User: What surface of its target, a 3-hydroxyacyl-ACP dehydratase from Chitinophagaceae, does this 72-residue minibinder cover?

Target: MLLQNNFFAIQATHTEAQRIVASCTIDPEHAIFEGHFPKQPVVPGVCMVQMIKEILEQGIGKKLFLRAASQLKFLQLLVPQKGAIITADLSWKTDDENRYILTASLLYEEKAVMKMNAHFTEM

Starting binder: DEEEIEKIIKKAKKKKEEYEDAINSNPEPTPETEKARQKLEFAKSLLRLFENIKDEELLLQLLQLYEVIIDQ

Structure prediction before any mutation:
Amino acid sequence: MLLQNNFFAIQATHTEAQRIVASCTIDPEHAIFEGHFPKQPVVPGVCMVQMIKEILEQGIGKKLFLRAASQLKFLQLLVPQKGAIITADLSWKTDDENRYILTASLLYEEKAVMKMNAHFTEM
Amino acid sequence: DEEEIEKIIKKAKKKKEEYEDAINSNPEPTPETEKARQKLEFAKSLLRLFENIKDEELLLQLLQLYEVIIDQ
């Protein structure tokens, strides 16, 4: 895991058959934030996608390739604060070819900061 | 790896210019210009990370995600 236990940490999960809700923290002192942005740390959008990928991989126990990301929306800037909880809400289905069709959002203080529909395949 | 990184960065810079041109040519908020604005911010964020991330494995992974996303 490239970001887990480095950039972000999972504090708790609630797992159902094809849904995961993960409570996460992001390290506001991570080196990524030195350049993004020096006056105001902001979580990069591509890091949000990677976080979701890593949470899904942990939940299903398989390494995945991102094949498509449709309806990717960044609804609010996410400013990292020590101890602040970001909630990842992931729901997926499998199709006839064992592809994972994901609907995901990241929430802060009950507001969505990002939403994504994506397709993954097993590596 | 350095060649793949440079290829994706060149693509991101080209896409950034395309989105800027589209927005400047039609500044009214339409579904097309709002989509372009989001893609522009995504490209700008990626280019900032490239300037500052030292971990090449992480950088390559993030760039590969970006490439999949932008080709949609």

Reply: It covers the target's loop around His36, the stretch from Pro44 into the helix bearing Val46 and Gln50, and strand residues from Leu66 to Phe74. These structures and the effects of edits are all computed predictions, with no binding measurements behind them.

User: What about F42Y, N52T, L65I and Y66I together? Binder Phe42 rests on target Gly45, Val46 and Phe74, Asn52 on target Gly35, and Leu65 on target Val46, Val49, Gln50 and Leu66. Binder Tyr66 grazes target Val46.

Reply: The combination is predicted to be very harmful. Binder Tyr42 only skims target Phe74, Thr52 moves to target Ala31, Ile66 meets target Val46, and Ile65 keeps leucine's partners. No single edit can be blamed, and the starting sequence remains the working design.

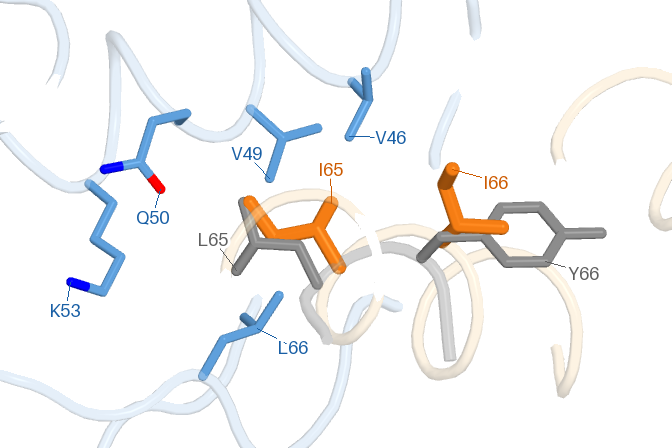
L65I and Y66I near target Val46, Val49 and Gln50, with old side chains gray, new ones orange and target residues blue. In every panel, a dashed line is a polar contact in that particular model; the description keeps to bonds found in a majority of the models.

User: And R48Y? Binder Arg48, in a loop, hydrogen-bonds to the backbone of target Gly35 and touches Phe37.

Reply: The calculation disfavors it. The tyrosine bonds to the backbone of target Ile32 and contacts Pro44, while binder Ser45 and Leu49 lose target His36. The rigid ring may rearrange its neighbors.

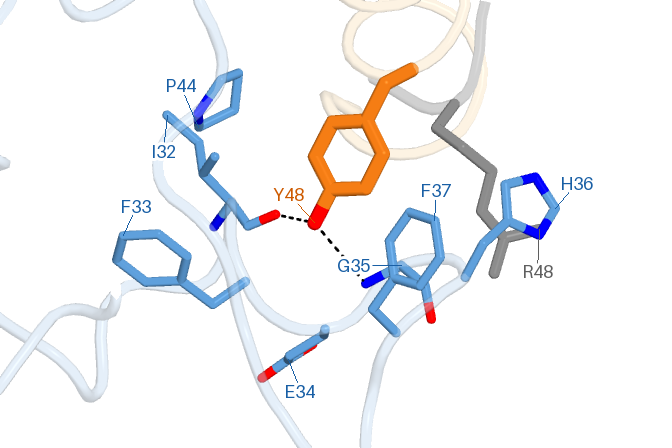
R48Y beside target Ile32, Gly35 and Phe37.

User: Binder Leu49 lies against target His36 and Pro44. What does L49I do?

Reply: It is expected to reduce affinity sharply, and the binder's placement becomes uncertain. Isoleucine branches closer to the backbone, which may be awkward in this version of the loop.

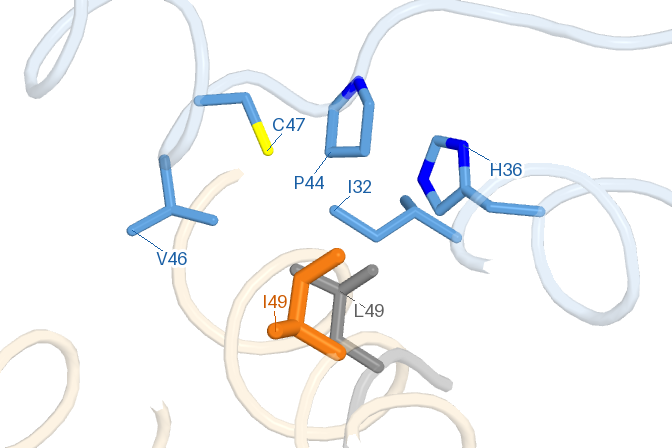
L49I with target His36 and Pro44.

User: How about Q38M? Gln38, in the binder's second helix, brushes target Leu72, Lys73 and Phe74.

Reply: This edit is predicted to be harmful. Methionine finds no lasting partner. A polar side chain may suit this edge better here, though such faint contacts explain little.

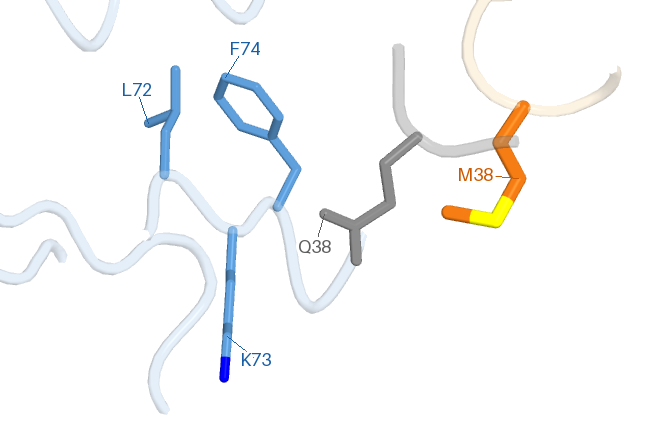
Q38M near target Leu72, Lys73 and Phe74.

User: What happens with I53A, where the binder's isoleucine touches target Ile32?

Reply: The calculation strongly disfavors it. Alanine no longer reaches the target, binder Ser45 loses target His36, and binder Glu57 loses target Leu2. The larger hydrophobic side chain probably helps seat the loop.

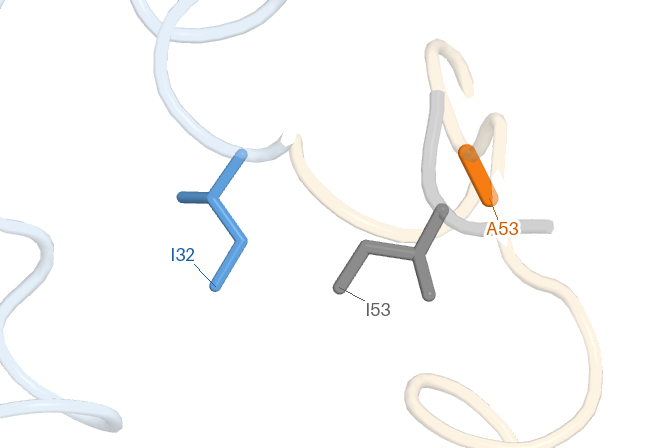
I53A opposite target Ile32.

User: Binder Ser45 hydrogen-bonds to target His36. How does S45E fare?

Reply: It is predicted to be harmless, with no real gain, so serine stays. The glutamate touches target His36 and Pro44 and bonds to the backbone of Gly45 and Val46, apparently trading one polar attachment for another.

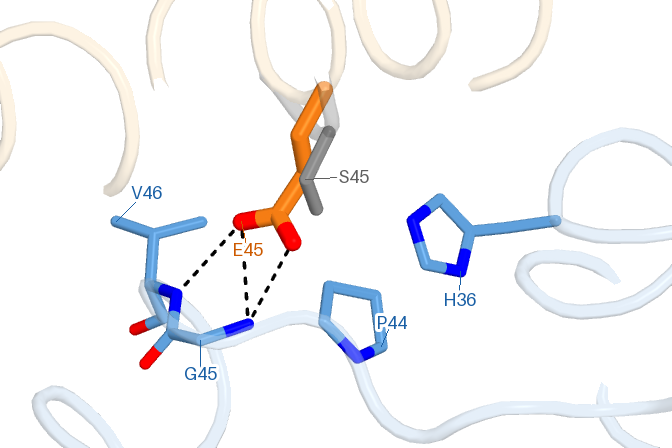
S45E among target His36, Pro44, Gly45 and Val46.

User: What if L49F replaces the binder leucine that lies on target His36 and Pro44?

Reply: Affinity is expected to fall. The ring keeps those partners and adds target Ile32, Val46 and Cys47, but binder Ser45 loses its packing against target His36. Touching more residues need not mean fitting better.

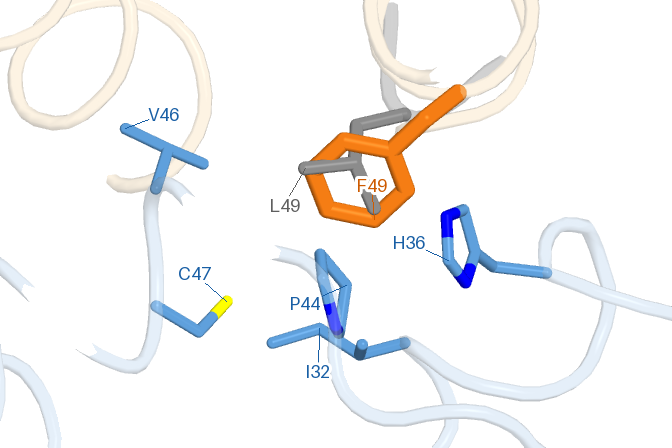
L49F among target Ile32, His36, Pro44, Val46 and Cys47.

User: Consider E41F, F42E, V68I and Q72S. Binder Glu41 has no regular partner, Phe42 covers target Gly45, Val46 and Phe74, Val68 meets target Leu66 and Arg67, and Gln72 meets target Ala68 and Ala69.

Reply: The calculation favors this variant, which becomes the working design. Binder Ile68 extends to target Ala68, and Ser72 hydrogen-bonds to the backbone of target Ala69. Binder Glu42 retains only target Phe74, while Phe41 makes no dependable contact. A closer fit along the target strand could explain the gain, but the edits cannot be credited separately.

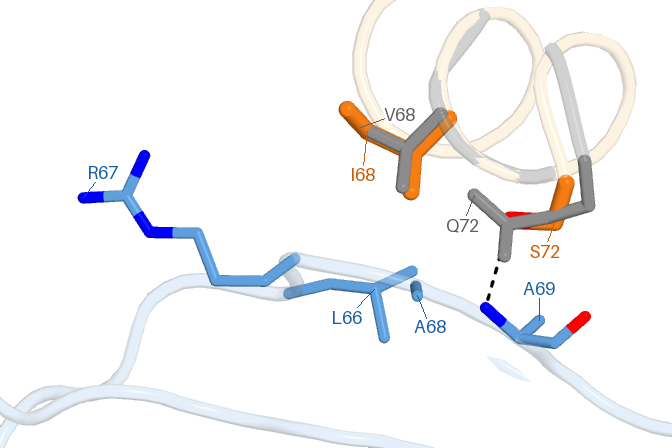
V68I and Q72S along target Leu66, Arg67, Ala68 and Ala69.

User: Binder Ile68 now spans target Leu66, Arg67 and Ala68. What about I68M?

Reply: The calculation goes against it. Methionine lets go of target Ala68, and binder Ile69 and Ser72 lose packing against target Val49 and Ala69, respectively. A compact, branched side chain may brace this helix end better than a flexible one.

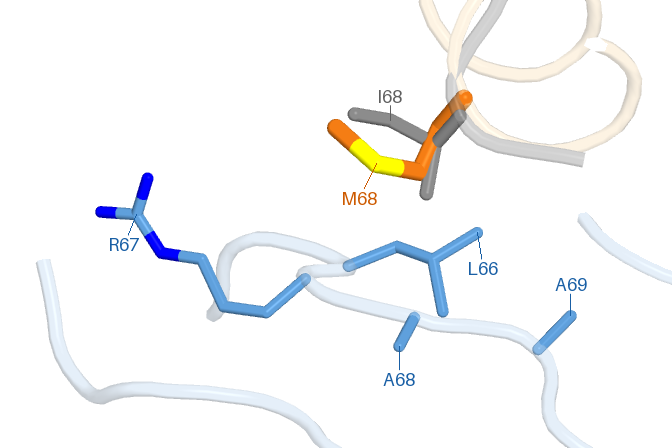
I68M beside target Leu66, Arg67 and Ala68.

User: And L49M, E57V, L58F and S72N? Binder Leu49 contacts target His36 and Pro44, Glu57 target Leu2, and Leu58 target Leu3, while Ser72 bonds to target Ala69.

Reply: A large drop in affinity is expected. Binder Met49 and Phe58 reach more of the target, including Ile32, but Val57 loses contact and Asn72 lacks serine's hydrogen bond. Binder Gln61 also releases target Gln50. The lost polar links may outweigh the extra hydrophobic contact.

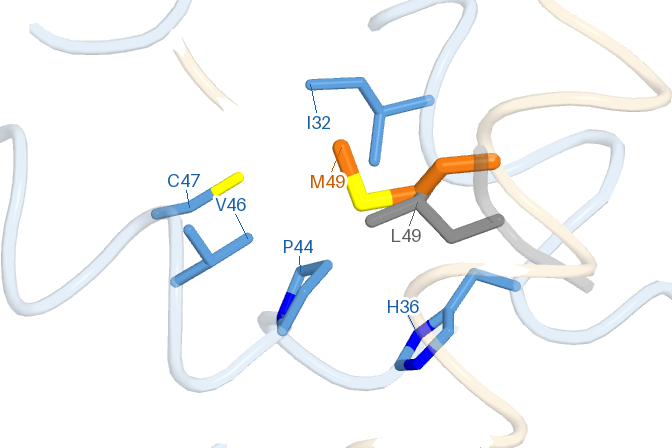
L49M near target Ile32, Pro44, Val46 and Cys47.

User: How does L49H compare, again replacing the binder leucine against target His36 and Pro44?

Reply: It is predicted to be helpful and joins the working design. The histidine contacts target Ile32 instead. Binder Gln38 and Phe41 gain target Phe74 and Leu77, respectively, and binder Glu42 bonds to the backbone of target Gly45. A polar ring may let the neighboring helix settle better.

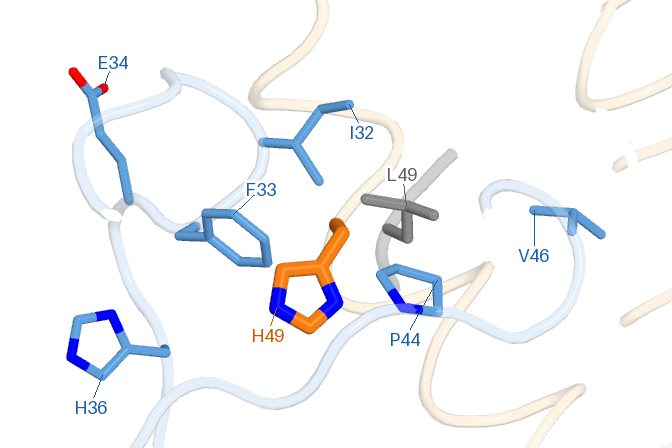
L49H near target Ile32, His36 and Pro44.

User: What of Q38M, S45A, R48G and H49I? Binder Gln38 now bonds to the backbone of target Phe74, Ser45 grazes target Pro44, Arg48 has no stable partner, and His49 touches target Ile32.

Reply: Expected affinity is about unchanged, so the working design stands. Binder Met38 touches target Phe74 without the bond, Ala45 meets target His36 and Pro44, Gly48 skims target Gly35, and Ile49 meets target Pro44. Met38 and Ile49 were each disfavored alone, so their cost seems to depend on context. Perhaps the smaller neighbors give isoleucine room.

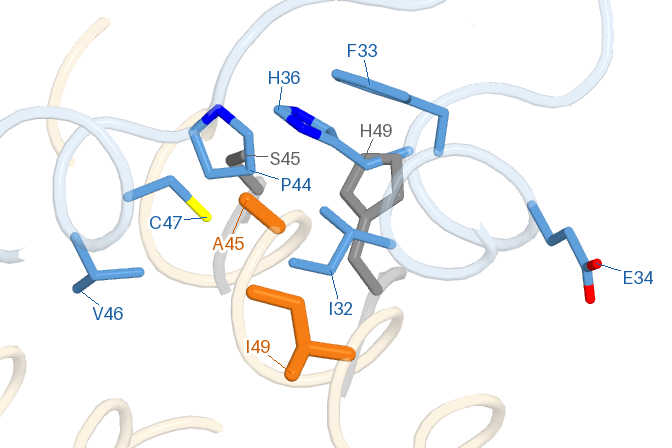
H49I and S45A near target Ile32, His36 and Pro44.

User: Binder Ala43, in the second helix, has no consistent contact with the target. What does A43S do?

Reply: It is expected to enhance affinity and is carried forward. The serine also stays clear of the target. However, binder Ser45 gains a backbone hydrogen bond with target Gly45 and contact with target Phe74, and binder Leu46 settles against target Gly45. Binder Gln38 and Phe41 give up target Phe74 and Leu77, respectively. The effect looks indirect, perhaps because serine's weaker helix preference lets the backbone adjust.

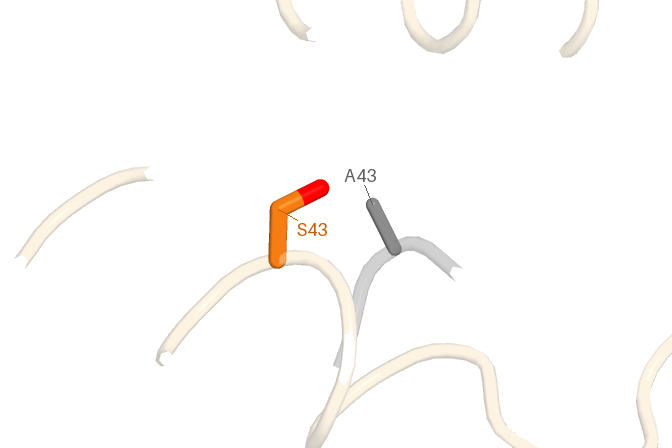
A43S, with no target residue near enough to draw.

User: How about L46F, E51L, L65R and I68E? Binder Leu46 makes backbone hydrogen bonds with target Gly45 and Val46 and touches Phe74, while Glu51 has no fixed partner. Binder Leu65 meets target Val49, Gln50 and Leu66, and Ile68 meets target Phe65, Leu66 and Arg67.

Reply: This variant is heavily disfavored by the calculation, which finds no reliable placement for it. Charges against a largely hydrophobic patch and extra bulk at binder position 46 are plausible causes, but neither is isolated.

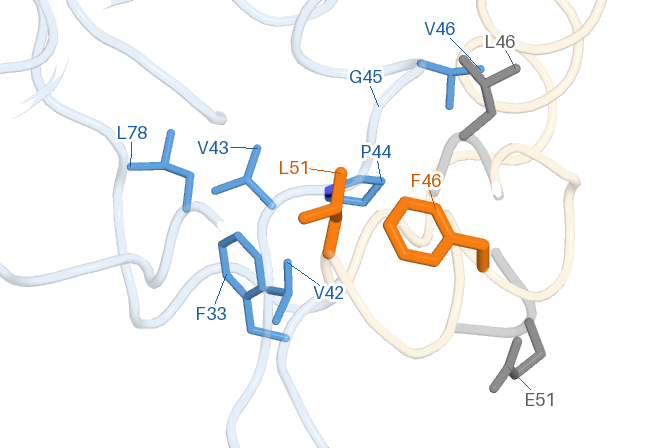
L46F and E51L near target Pro44, Gly45 and Val46, with the variant laid onto the earlier design's pose.

User: What about F41Y, H49F, N52F and Q61T? Binder Phe41 brushes target Phe74. Binder His49 now bonds to the backbone of target Val42, Asn52 to that of target Ile32 and Glu34, and Gln61 to target Gln50.

Reply: Together they are predicted to be harmful. Binder Tyr41 loses contact, Phe49 meets target Ile32, His36 and Pro44, Phe52 meets target Gly35, and Thr61 keeps only target Leu2. Those hydrogen bonds all vanish, probably because phenylalanine's side chain cannot form them and threonine is too short.

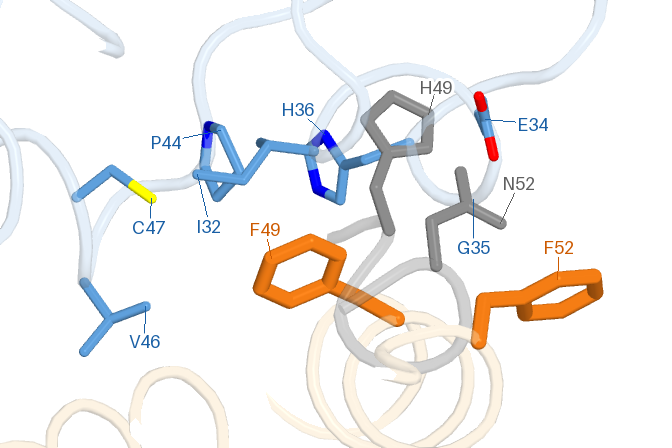
H49F and N52F near target Ile32, Glu34, Gly35 and His36.

User: And L65I alone? Leu65, in the binder's third helix, sits against target Val49, Gln50 and Leu66.

Reply: Expected affinity falls steeply. The isoleucine exchanges target Leu66 for Val46, the binder shifts, and its Ser45 loses the backbone bond to target Gly45. Branching near the backbone may suit this helical site poorly, consistent with the earlier variant containing L65I.

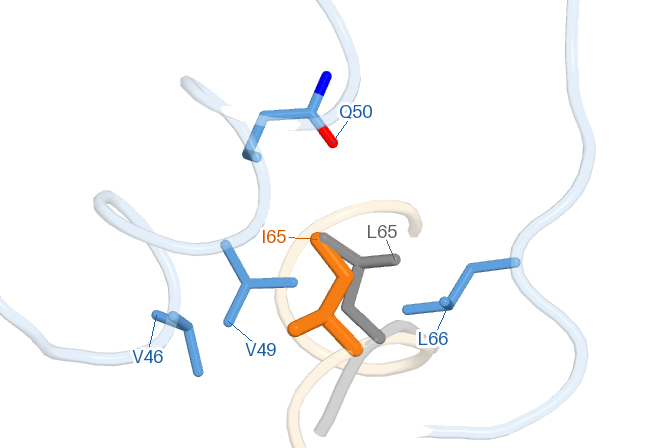
L65I among target Val46, Val49, Gln50 and Leu66.

User: Which design is best overall?

Reply: The working design carrying E41F, F42E, A43S, L49H, V68I and Q72S. It is strongly favored over the start, and its interface is predicted with confidence.

Final binder: DEEEIEKIIKKAKKKKEEYEDAINSNPEPTPETEKARQKLFESKSLLRHFENIKDEELLLQLLQLYEIIIDS

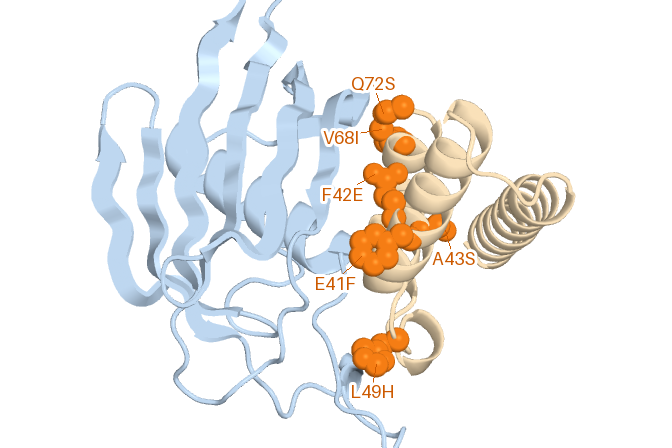
The final complex, with the target pale blue, the binder pale orange and side chains that differ from the start as orange spheres.

User: What does this target want from a binder?

Reply: The predictions favor hydrophobic packing flanked by hydrogen bonds to the target's backbone. Binder Leu46, Leu62, Leu65 and Ile69 cover the patch around target Val46 and Val49. Shape matters, with leucine preferred at binder position 65 and isoleucine over methionine at 68. Binder Ile53 supplies hydrophobic bulk against target Ile32.

Polar partners complete the modelled interface. Binder His49 and Asn52 bond to the target's backbone around Val42 and Ile32, Gln61 to target Gln50, and Ser72 to target Ala69. Binder Ser43 appears to help indirectly, leaving the backbone of Ser45 and Leu46 bonded to target Gly45.

The calculations argue against tyrosine at binder position 48, phenylalanine at 49, alanine at 53 and isoleucine at 65. Less certainly, since those edits came in groups, they also discourage charges at 65 and 68 and trading hydrogen bonds for hydrophobic bulk.